Worked Problems in Antibody Design: A Metal-Binding Protein-Like Target

Target, a metal-binding protein-like protein from Eubacteriales (possibly one domain of it): MKKIGIIICGRYQNCGGGKCLRSLKEHTGGFSLYPKDEELELVGYSYCGGCPGGNIEYVPQEMIKNGAEVIHLATGMIVGYPPCPRLNHFREFIKSYYNIPVVLGTHPIPLKYYNAHQKLSFWKKLNKQQIDHLLQEDRSIMEAYN

Starting antibody, heavy and light variable domains, each chain numbered from its own first residue: VH: QVQLQESGPGLVKPSETLSLTCTVSGGSISIRGIYWGWIRQPPGKGLEWIGSIYYNGITDYNPSLKSRVTISVDTSKNQFSLKMNSMTAADTAVYYCARLELVFDRIAAILYGYTIDYWGQGTLVTVSS VL: QSALTQPPSVSGAPGQRVAISCTGSSANVGSEFGVHWYQQLPRTAPKLLIYGNSKRPSGVPDRFSGSQSGTSASLVITGLQPEDEADYFCQSYDTNLQAVVFGTGTKVTVL

The two are predicted to dock like this:
Amino acid sequence: MKKIGIIICGRYQNCGGGKCLRSLKEHTGGFSLYPKDEELELVGYSYCGGCPGGNIEYVPQEMIKNGAEVIHLATGMIVGYPPCPRLNHFREFIKSYYNIPVVLGTHPIPLKYYNAHQKLSFWKKLNKQQIDHLLQEDRSIMEAYN
Amino acid sequence: QVQLQESGPGLVKPSETLSLTCTVSGGSISIRGIYWGWIRQPPGKGLEWIGSIYYNGITDYNPSLKSRVTISVDTSKNQFSLKMNSMTAADTAVYYCARLELVFDRIAAILYGYTIDYWGQGTLVTVSS
Amino acid sequence: QSALTQPPSVSGAPGQRVAISCTGSSANVGSEFGVHWYQQLPRTAPKLLIYGNSKRPSGVPDRFSGSQSGTSASLVITGLQPEDEADYFCQSYDTNLQAVVFGTGTKVTVL
């Protein structure tokens, strides 16, 4: 059993949490880093508060009270158009202030999104080792997150 | 007991294209968290990563070589391949295929990136006229 | 391309301690990703020796240890054995180049 908190980007809320929650249940994307037989329990789901993301400083507190062992920052913060400029600040604040690990990514990068953006200049500047685990799915799984 | 075996010509003429294939046995090439890569070592010198491919076809290339390198995968044959155009004498090296494993510490929640946990035997490619 | 800096050679008598440095930058050794080490015996492919700065794969003796601090990493061999005579390479990922990078290599000689 691993207890998970999720924090999403305020710019990417259209799915109503559906992609992140489905990814957690199916062990895809950022949740594929855990063994398939390890039960994952969502103990908190929130967002950055919109740019510049002041909600980040407060959100982890209640997740930790509910037993969160790790916080996942959602895929839209990492590969959004543009990527969140405060991503590293959020990650370091949560790790240092709350003393809780932070993992980058929730749902896989959708195949349609990858195909549309992978040749753009911002994509070439992404840290590939931070996003590889969000691309390492069967093409049919990546399509399911379109 | 995953095993990797390079195959291809040992001699390539200058300006021609090198074509190597790696056959994976003892396990499937279609494994989550594994990149399949090419690394070379000039005689008596250090190692250089050429590029890698995931079984869904997504590639990652060394930017210094990207303009002349193509890596492909054939999951039905459990193989991946390297093509390198415009070979010169400076490209003479032992070429290794390799398995790059994503390392994630689940307890600390730290993603350390890729290590190379299995190497082929290597094949010497000489570029000579 | 860019390589991580290692001493060309180190030596020691059997039973002694040797250390191999691996020096890079904040974009590679000093980044959030780990430093990994490989042993290459003569005329063989390299073998993973240390990963994630300090972790040993199964089957690697505990006389091999690794550490990382700042923009530098170190591989230490204690109780040096004749079979440890090999070339040793560090490896990291460079976030600016977006490439896997290796060290220049260190030949360990057992006297």
């Amino acid at each position: 059993m691993k207890k998970i908190g999720i924090i999403i980007c305020g710019r990417y809320q259209n799915c109503g949490g559906g992609k992140c929650l489905r990814s957690l249940k199916e062990h895809t994307g950022g949740f594929s880093l855990y063994p398939k037989d390890e039960e994952l329990e969502l103990v908190g789901y929130s967002y950055c508060g919109g740019c510049p993301g002041g909600n980040i400083e407060y959100v982890p507190q209640e997740m930790i009270k509910n037993g969160a062992e790790v916080i996942h920052l959602a895929t839209g913060m990492i590969v959004g158009y543009p990527p969140c400029p405060r991503l590293n600040h959020f990650r370091e604040f949560i790790k240092s202030y709350y003393n809780i690990p932070v993992v980058l990514g929730t749902h896989p990068i959708p195949l349609k999104y990858y195909n549309a953006h992978q040749k753009l200049s911002f994509w070439k500047k992404l840290n590939k080792q931070q996003i590889d685990h969000l691309l390492q799915e069967d093409r049919s799984i990546m399509e399911a997150y379109n | 007991q995953v095993q990797l075996q390079e195959s291809g010509p040992g001699l390539v003429k200058p300006s021609e294209t090198l074509s190597l294939t790696c056959t994976v046995s003892g396990g499937s090439i279609s494994i989550r968290g594994i990149y399949w890569g090419w690394i070379r070592q000039p005689p008596g010198k250090g190692l250089e990563w050429i590029g890698s491919i995931y079984y869904n076809g997504i590639t990652d290339y060394n930017p210094s070589l990207k303009s002349r390198v193509t890596i492909s995968v054939d999951t039905s044959k459990n193989q991946f391949s390297l093509k390198m155009n415009s070979m010169t004498a400076a490209d003479t090296a032992v070429y290794y295929c390799a398995r790059l494993e994503l390392v994630f510490d689940r307890i600390a929640a730290i993603l350390y990136g890729y290590t190379i946990d299995y190497w082929g035997q290597g094949t010497l490619v000489t570029v000579s006229s | 391309q860019s390589a991580l800096t290692q001493p060309p050679s180190v030596s020691g008598a059997p039973g002694q301690r040797v250390a191999i440095s691996c020096t890079g930058s904040s974009a590679n050794v000093g980044s959030e990703f780990g430093v990994h080490w490989y042993q290459q015996l003569p005329r063989t492919a390299p073998k993973l020796l240390i990963y994630g700065n300090s972790k040993r794969p199964s089957g690697v003796p505990d006389r091999f240890s690794g550490s990382q601090s700042g923009t530098s990493a170190s591989l230490v061999i204690t109780g040096l054995q004749p079979e440890d005579e090999a070339d040793y390479f560090c490896q990291s990922y460079d976030t600016n180049l977006q490439a896997v990078v290796f060290g220049t290599g260190t030949k360990v000689t057992v006297l």

Every structure and every change in binding described here is a reasonable guess by a prediction model, and none has been measured.

1. Problem. The starting antibody is the first baseline. A variant carries two heavy-chain mutations, Tyr35His in CDR-H1 and Ile107Gly in CDR-H3. Which direction does predicted binding move with the pair?

Solution. Upward; the variant is predicted to bind better and becomes the baseline. Tyr35 hydrogen-bonds to the target's Asp132 and packs against Asp132 and Gln136. His35 instead bonds to and packs on Gln136. Residue 107 has no steady target contact before or after. Heavy Leu111 also gains packing on target His133. A smaller polar ring may suit Gln136, but the two mutations came together, so neither earns the credit alone.

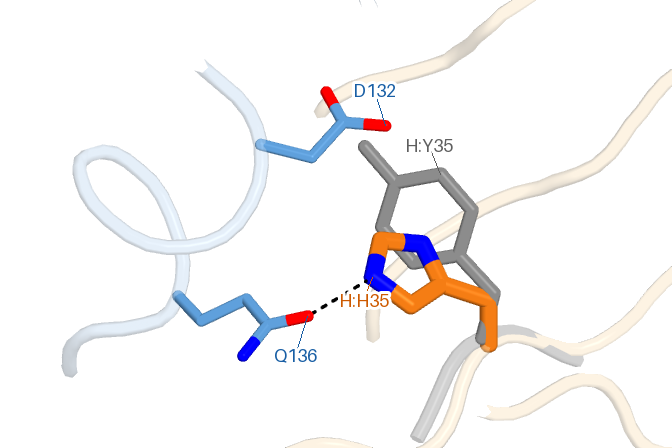
Close-up of heavy Tyr35His, with the old side chain in gray, the new one in orange and the target's Asp132 and Gln136 in blue. In every panel, a dashed line is a polar contact in that particular model; the text goes by what most predictions agree on, which may be fewer bonds.

2. Problem. The light chain's Tyr93, in CDR-L3, becomes arginine. Would you keep the Tyr93Arg variant or drop it?

Solution. Either way; predicted binding is about the same, and the baseline stays as it is. Tyr93 packs on the target's Gln129, and so does Arg93. Two heavy-chain hydrogen bonds disappear from the model, one from Tyr54 to the backbone of Gln136 and one from the backbone of Tyr114 to Gln129, without a visible penalty. A plausible reading is that Gln129, being polar, accepts either a tyrosine or a long, polar arginine as its neighbor.

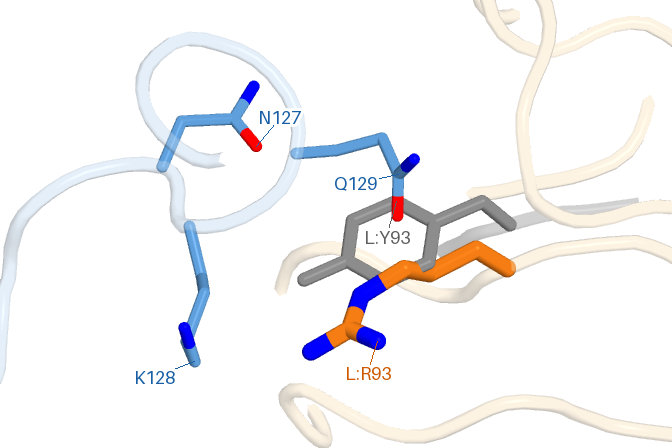
Close-up of light Tyr93Arg beside the target's Asn127, Lys128 and Gln129.

3. Problem. Two heavy-chain mutations are made together: Tyr54Ser in CDR-H2 and Phe104Val in CDR-H3. True or false: the pair strengthens binding to the target.

Solution. False; binding is predicted to get far weaker, and the baseline is kept. Tyr54 had packed on the target's Gln136 and bonded to its backbone, whereas Ser54 hardly reaches it. Phe104 had packed on target residues Leu33, Tyr34 and Val103, whereas Val104 only grazes Leu33. New hydrogen bonds elsewhere, including His35 to Asp132, do not make up the loss. Both replacements are smaller, which probably leaves contact surface unfilled, but the pair cannot show which one costs more.

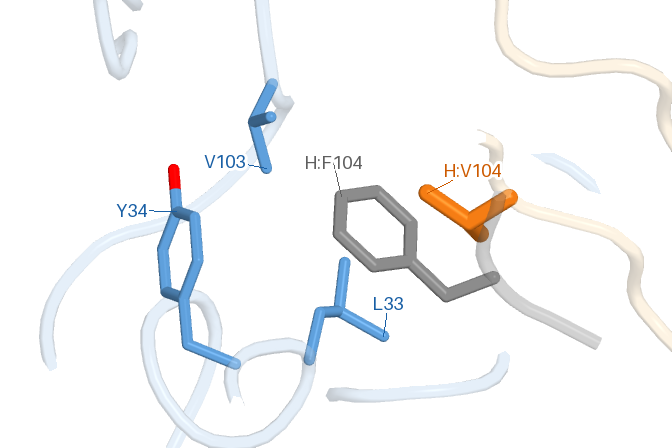
Close-up of heavy Phe104Val beside the target's Leu33, Tyr34 and Val103.

4. Problem. Heavy Leu111, in CDR-H3, becomes tyrosine. Is Leu111Tyr expected to be affinity-enhancing or affinity-reducing?

Solution. Expected to be reducing, and by a large margin; the baseline does not change. The local contacts would suggest otherwise: Leu111 packs on the target's Leu33 and His133, and Tyr111 keeps both while adding a hydrogen bond to His133. Elsewhere, heavy Phe104 loses its packing on Tyr34, and light Glu32 comes near the target's Glu92, a like charge. The bulkier ring may disturb its surroundings, but the contacts do not fully explain so large a drop.

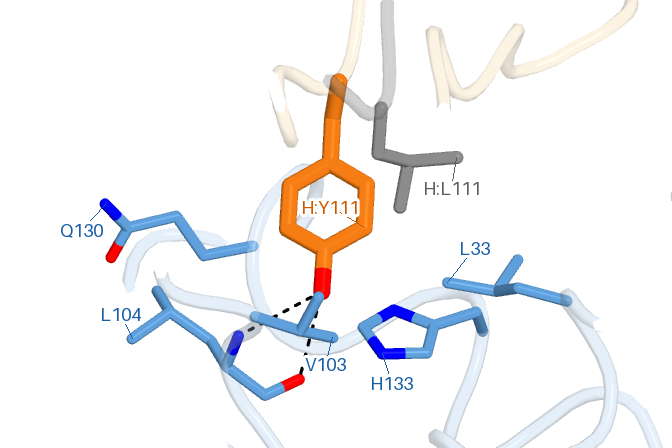
Close-up of heavy Leu111Tyr beside the target's Leu33, Val103, Leu104, Gln130 and His133.

5. Problem. The same heavy residue, Leu111, is now changed to glutamate on the same baseline. For the Leu111Glu variant, indicate the direction of any change in binding to the target.

Solution. Downward: binding is predicted to deteriorate badly, so the baseline remains. Leucine's packing on the target's Leu33 and His133 is gone, and the model cannot place Glu111 with confidence. The likely reason is charge: a negative, water-loving side chain is a poor replacement for a greasy one next to Leu33.

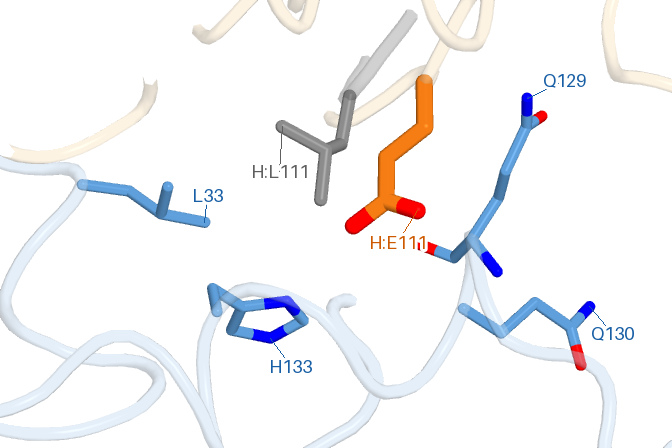
Close-up of heavy Leu111Glu beside the target's Leu33, Gln129, Gln130 and His133.

6. Problem. Heavy Tyr54Ser, in CDR-H2, is combined with heavy Phe104Leu, in CDR-H3. I would appreciate it if you could let me know whether this pair of substitutions tends to improve or spoil binding to the target.

Solution. It tends to spoil it, with a far weaker interface predicted; the baseline is unchanged. Tyr54's bond to the backbone of target Gln136 and Phe104's packing on Leu33, Tyr34 and Val103 both vanish, and neither new side chain settles into a reliable position. Leucine is greasy like phenylalanine but has no flat ring, which may be what this pocket misses. Since Tyr54Ser is present too, the blame stays shared.

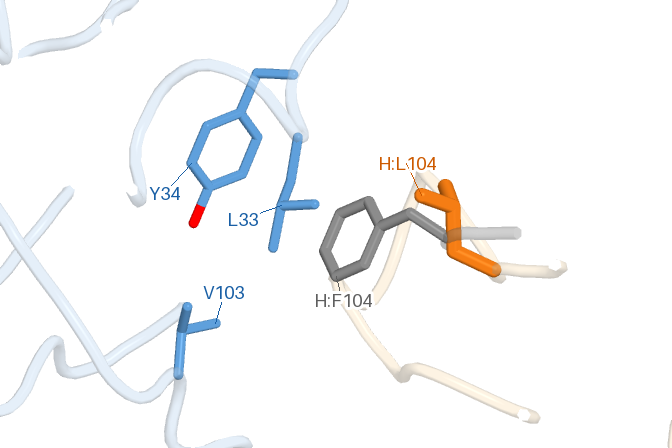
Close-up of heavy Phe104Leu beside the target's Leu33, Tyr34 and Val103.

7. Problem. One mutation is made in each chain: heavy Tyr55Trp in CDR-H2 and light Phe33Tyr in CDR-L1. Which direction does predicted binding move?

Solution. Downward, and steeply; the baseline holds. Tyr55 hydrogen-bonds to the target's Asp138, while Trp55 only packs against it. Light Tyr33 gains a hydrogen bond to Asn127 but no longer packs on Gln130. Nearby, heavy Asn56 loses its bond to the backbone of Leu135 and its own backbone's bond to Arg139. Trading tyrosine's hydroxyl for a larger ring may unsettle this edge, though the two mutations are not separated.

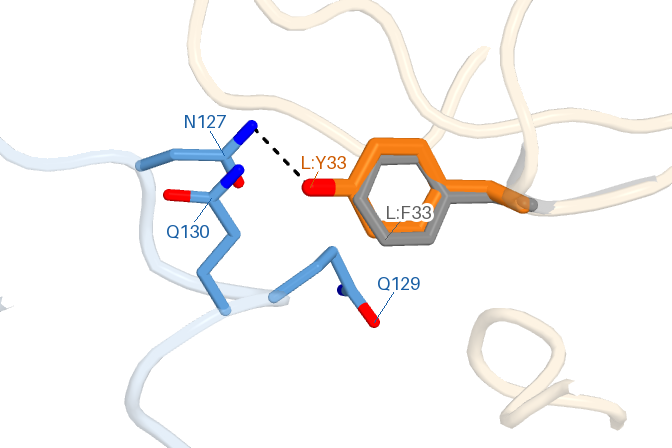
Close-up of light Phe33Tyr beside the target's Asn127, Gln129 and Gln130.

8. Problem. Light Tyr93, in CDR-L3, becomes phenylalanine, which differs only by lacking the hydroxyl. Would you keep the Tyr93Phe variant or drop it?

Solution. Drop it; predicted binding suffers, and the baseline stands. The packing on the target's Gln129 survives. Light Gln98 shifts, giving up its bond to the backbone of Leu126 and gaining one to that of Lys128. Losing a polar tip near polar Gln129 may be the cost, which would fit with arginine being tolerated here. Still, Tyr93 showed no hydrogen bond to lose, so the contacts give only weak support.

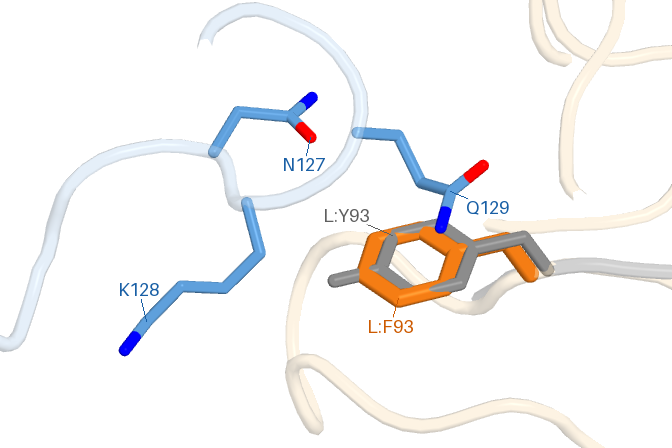
Close-up of light Tyr93Phe beside the target's Asn127, Lys128 and Gln129.

9. Problem. Heavy Phe104, in CDR-H3, becomes isoleucine, with no other mutation. True or false: Phe104Ile strengthens binding to the target.

Solution. False; binding is predicted to be far weaker, and the baseline stays. Phe104 packs on the target's Leu33, Tyr34 and Val103, while Ile104 has no dependable placement. Here the position is tested alone, so the loss belongs to this change. Isoleucine is just as greasy but smaller and not aromatic, which suggests that the pocket needs the ring and not merely something hydrophobic.

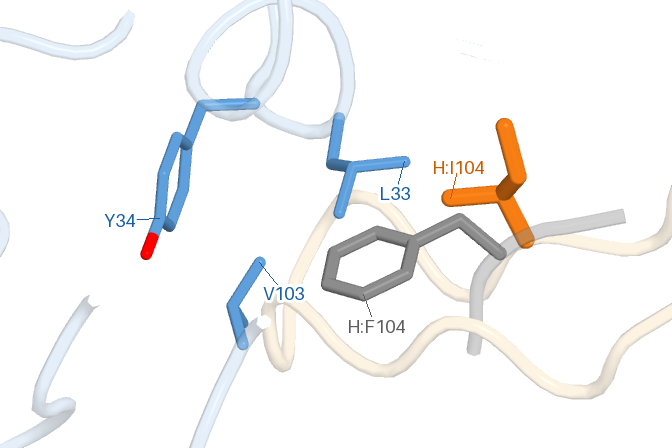
Close-up of heavy Phe104Ile beside the target's Leu33, Tyr34 and Val103.

10. Problem. Heavy His35, in CDR-H1, becomes lysine. Is His35Lys expected to be affinity-enhancing or affinity-reducing?

Solution. Expected to be enhancing; this variant becomes the new baseline. His35 bonds to and packs on the target's Gln136. Lys35 gives up that bond, keeps the packing, and adds a salt bridge with Asp132. Heavy Tyr114 also regains a hydrogen bond to Gln136, while heavy Leu111 loses its packing on His133. The probable reason is simple: a positive charge now faces a negative one.

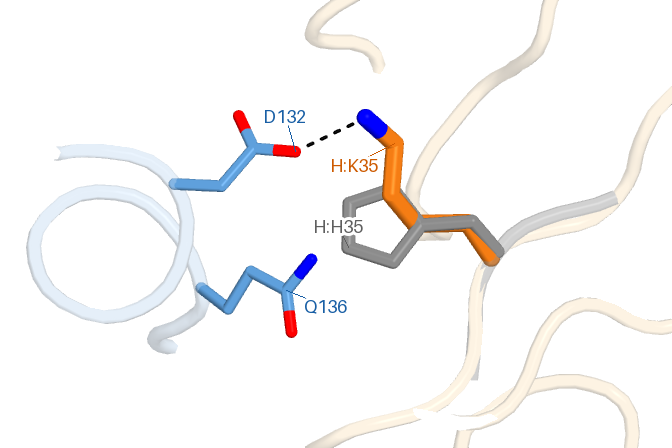
Close-up of heavy His35Lys beside the target's Asp132 and Gln136.

11. Problem. On the new baseline, heavy Arg32Ser in CDR-H1 is paired with heavy Phe104Leu in CDR-H3. For this variant, indicate the direction of any change in binding to the target.

Solution. Downward: a large deterioration is predicted, and the baseline is retained. Arg32 forms a salt bridge with the target's Glu137, bonds to the backbone of His27 and packs on Ser32; Ser32 of the heavy chain keeps only faint contact with Gln136 and Glu137. Leu104 holds on to target Leu33 but loses Val103. Serine is short and uncharged, so it cannot replace the salt bridge. How the damage divides between the two mutations is unknown.

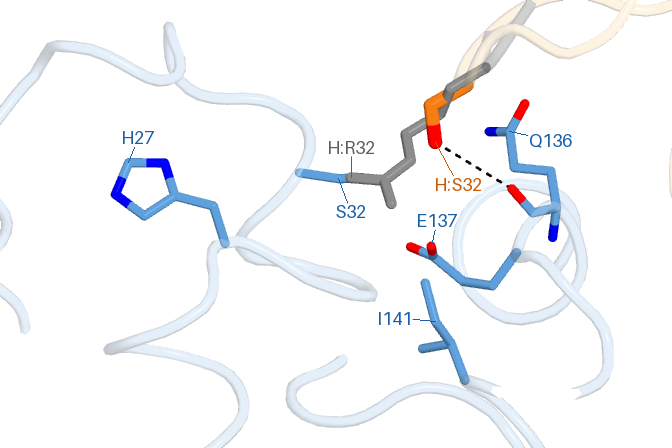
Close-up of heavy Arg32Ser beside the target's His27, Ser32, Gln136, Glu137 and Ile141.

12. Problem. Heavy Ala108Thr in CDR-H3 is combined with light Thr95Asn in CDR-L3. I would appreciate it if you could let me know whether the pair tends to improve or spoil binding to the target.

Solution. It seems to do neither; predicted binding is about the same, and the baseline does not move. Residue 108 only brushes the target's Pro101 in either form. Light Thr95 has slight contact with Asn127, and Asn95 hydrogen-bonds to it. Against that, light Phe33 loses its packing on Asn127 and light Gln98 its packing on Lys128. The new polar bond may simply be offset by these losses.

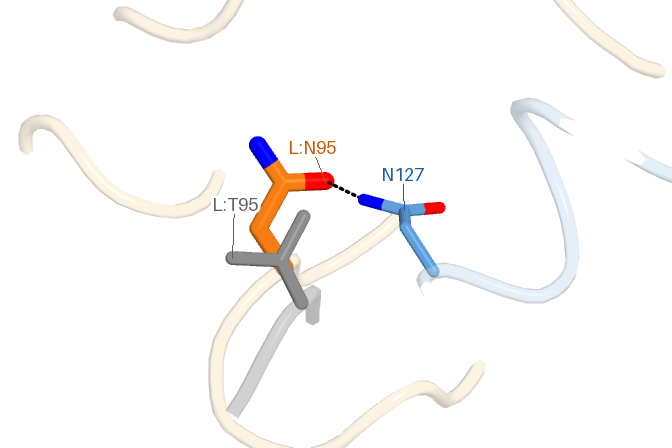
Close-up of light Thr95Asn beside the target's Asn127.

13. Problem. Heavy Leu111Asp, in CDR-H3, is made together with light Phe33Trp, in CDR-L1. Which direction does predicted binding move?

Solution. Downward; the variant is predicted to bind worse, and the baseline is kept. In this baseline Leu111 touches the target's Leu33, Gln129 and His133 only lightly, and Asp111 has no steady contact at all. Trp33 still packs on Gln129 and Gln130 but loses Asn127. An acid is again a doubtful neighbor for Leu33, though the tryptophan may share the blame.

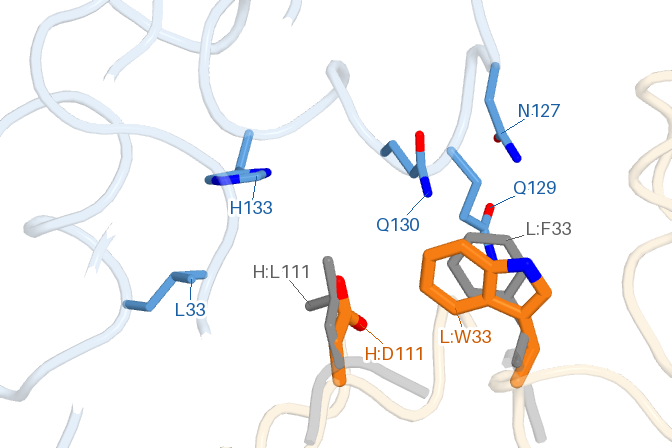
Close-up of light Phe33Trp and heavy Leu111Asp beside the target's Leu33, Asn127, Gln129, Gln130 and His133.

14. Problem. Heavy Leu111Tyr, in CDR-H3, is tried again, this time on the baseline that carries Lys35. Would you keep the variant or drop it?

Solution. Either way; binding is predicted to be about the same, so the baseline stays. Tyr111 packs on the target's His133 and hydrogen-bonds to the backbone of Gln129, where Leu111 had only light contacts. The same mutation looked strongly harmful when residue 35 was histidine. Its effect therefore seems to depend on the surrounding design, and the contacts do not say why.

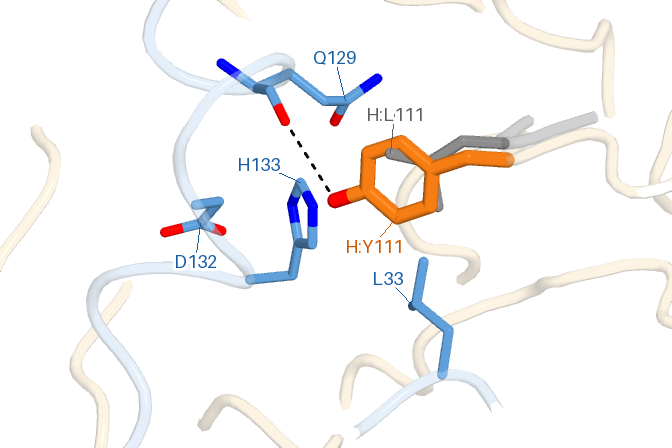
Close-up of heavy Leu111Tyr beside the target's Leu33, Gln129, Asp132 and His133.

15. Problem. Heavy Asp60Leu, in CDR-H2, is combined with light Tyr93Arg, in CDR-L3. True or false: the pair strengthens binding to the target.

Solution. False; binding is predicted to get weaker, and the baseline remains. Leu60 packs on the target's Lys128 and Asp132, where Asp60 had only slight contact with Lys128. Arg93 gains a hydrogen bond to Gln129 and a salt bridge with Asp132. Yet the heavy chain's Tyr54 loses its bond to the backbone of Gln136. Removing a negative charge near Lys128 may hurt, and Tyr93Arg alone was neutral on an earlier baseline, but the pair leaves this unproven.

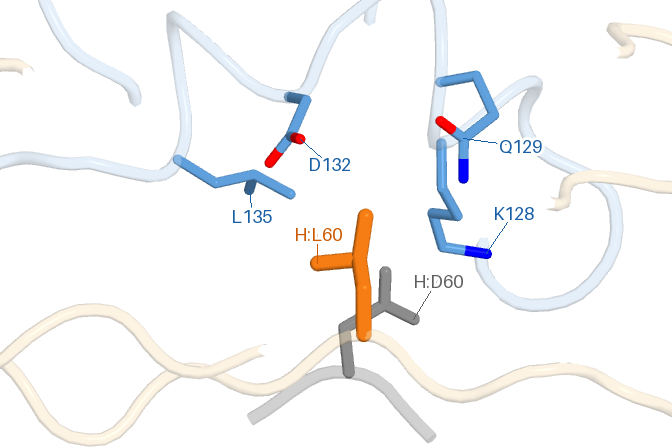
Close-up of heavy Asp60Leu beside the target's Lys128, Gln129, Asp132 and Leu135.

16. Problem. Heavy Tyr54, in CDR-H2, becomes lysine. Is Tyr54Lys expected to be affinity-enhancing or affinity-reducing?

Solution. Expected to be enhancing; the variant replaces the baseline. Tyr54 bonds to the backbone of the target's Gln136 and packs on Gln136 and Glu137. Lys54 gives up that bond, packs on Leu135 and Gln136, and forms a salt bridge with Asp132. Heavy Arg32 also gains packing on Glu137. The likely gain is again positive charge near acidic Asp132, this time from a second loop.

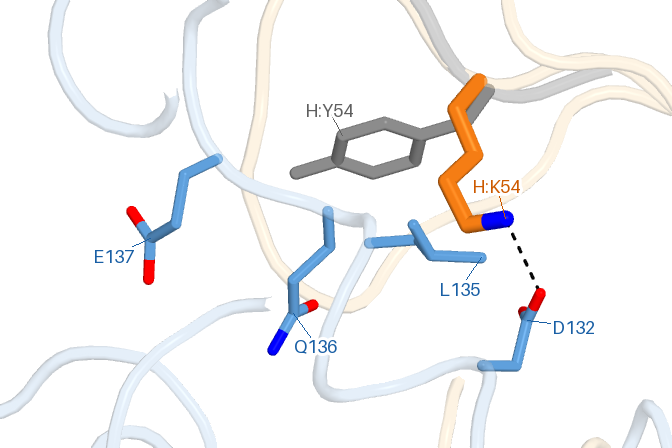
Close-up of heavy Tyr54Lys beside the target's Asp132, Leu135, Gln136 and Glu137.

The overall best design is this last variant, which carries heavy Tyr35Lys, Tyr54Lys and Ile107Gly relative to the start and is predicted to bind far better than it: VH: QVQLQESGPGLVKPSETLSLTCTVSGGSISIRGIKWGWIRQPPGKGLEWIGSIKYNGITDYNPSLKSRVTISVDTSKNQFSLKMNSMTAADTAVYYCARLELVFDRGAAILYGYTIDYWGQGTLVTVSS VL: QSALTQPPSVSGAPGQRVAISCTGSSANVGSEFGVHWYQQLPRTAPKLLIYGNSKRPSGVPDRFSGSQSGTSASLVITGLQPEDEADYFCQSYDTNLQAVVFGTGTKVTVL

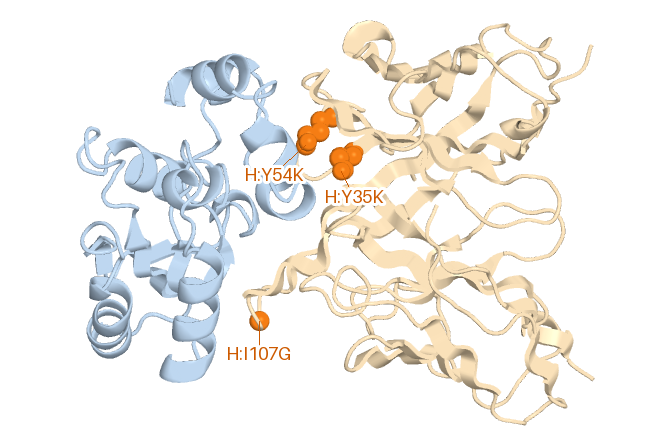
The whole final complex, with the target in pale blue, the antibody in pale orange and the side chains that differ from the start as orange spheres.

What does this target want from a binder? The predictions favor positive charge facing Asp132: lysine helps at heavy 35 and again at heavy 54, each time as a single mutation. They also favor an aromatic ring at heavy 104, against the target's Leu33, Tyr34 and Val103. Isoleucine fails there alone, and valine and leucine appear only in failing pairs.

At heavy 111, avoid acids. Leucine is the safe choice, while tyrosine ranges from harmful to neutral depending on the rest of the design. At light 93, tyrosine or arginine serves beside Gln129, and phenylalanine is less favored.

Other lessons are tentative because the mutations came in pairs. Keeping arginine at heavy 32 for Glu137, tyrosine at heavy 55 for Asp138, aspartate at heavy 60 for Lys128 and phenylalanine at light 33 looks prudent. Light Glu32 with Arg91, and heavy Arg106 with Glu38, are modelled salt bridges that were never varied, so their worth is untested. Overall, the predictions favor matching opposite charges, filling the greasy pocket with a ring, and checking a mutation again when its surroundings change.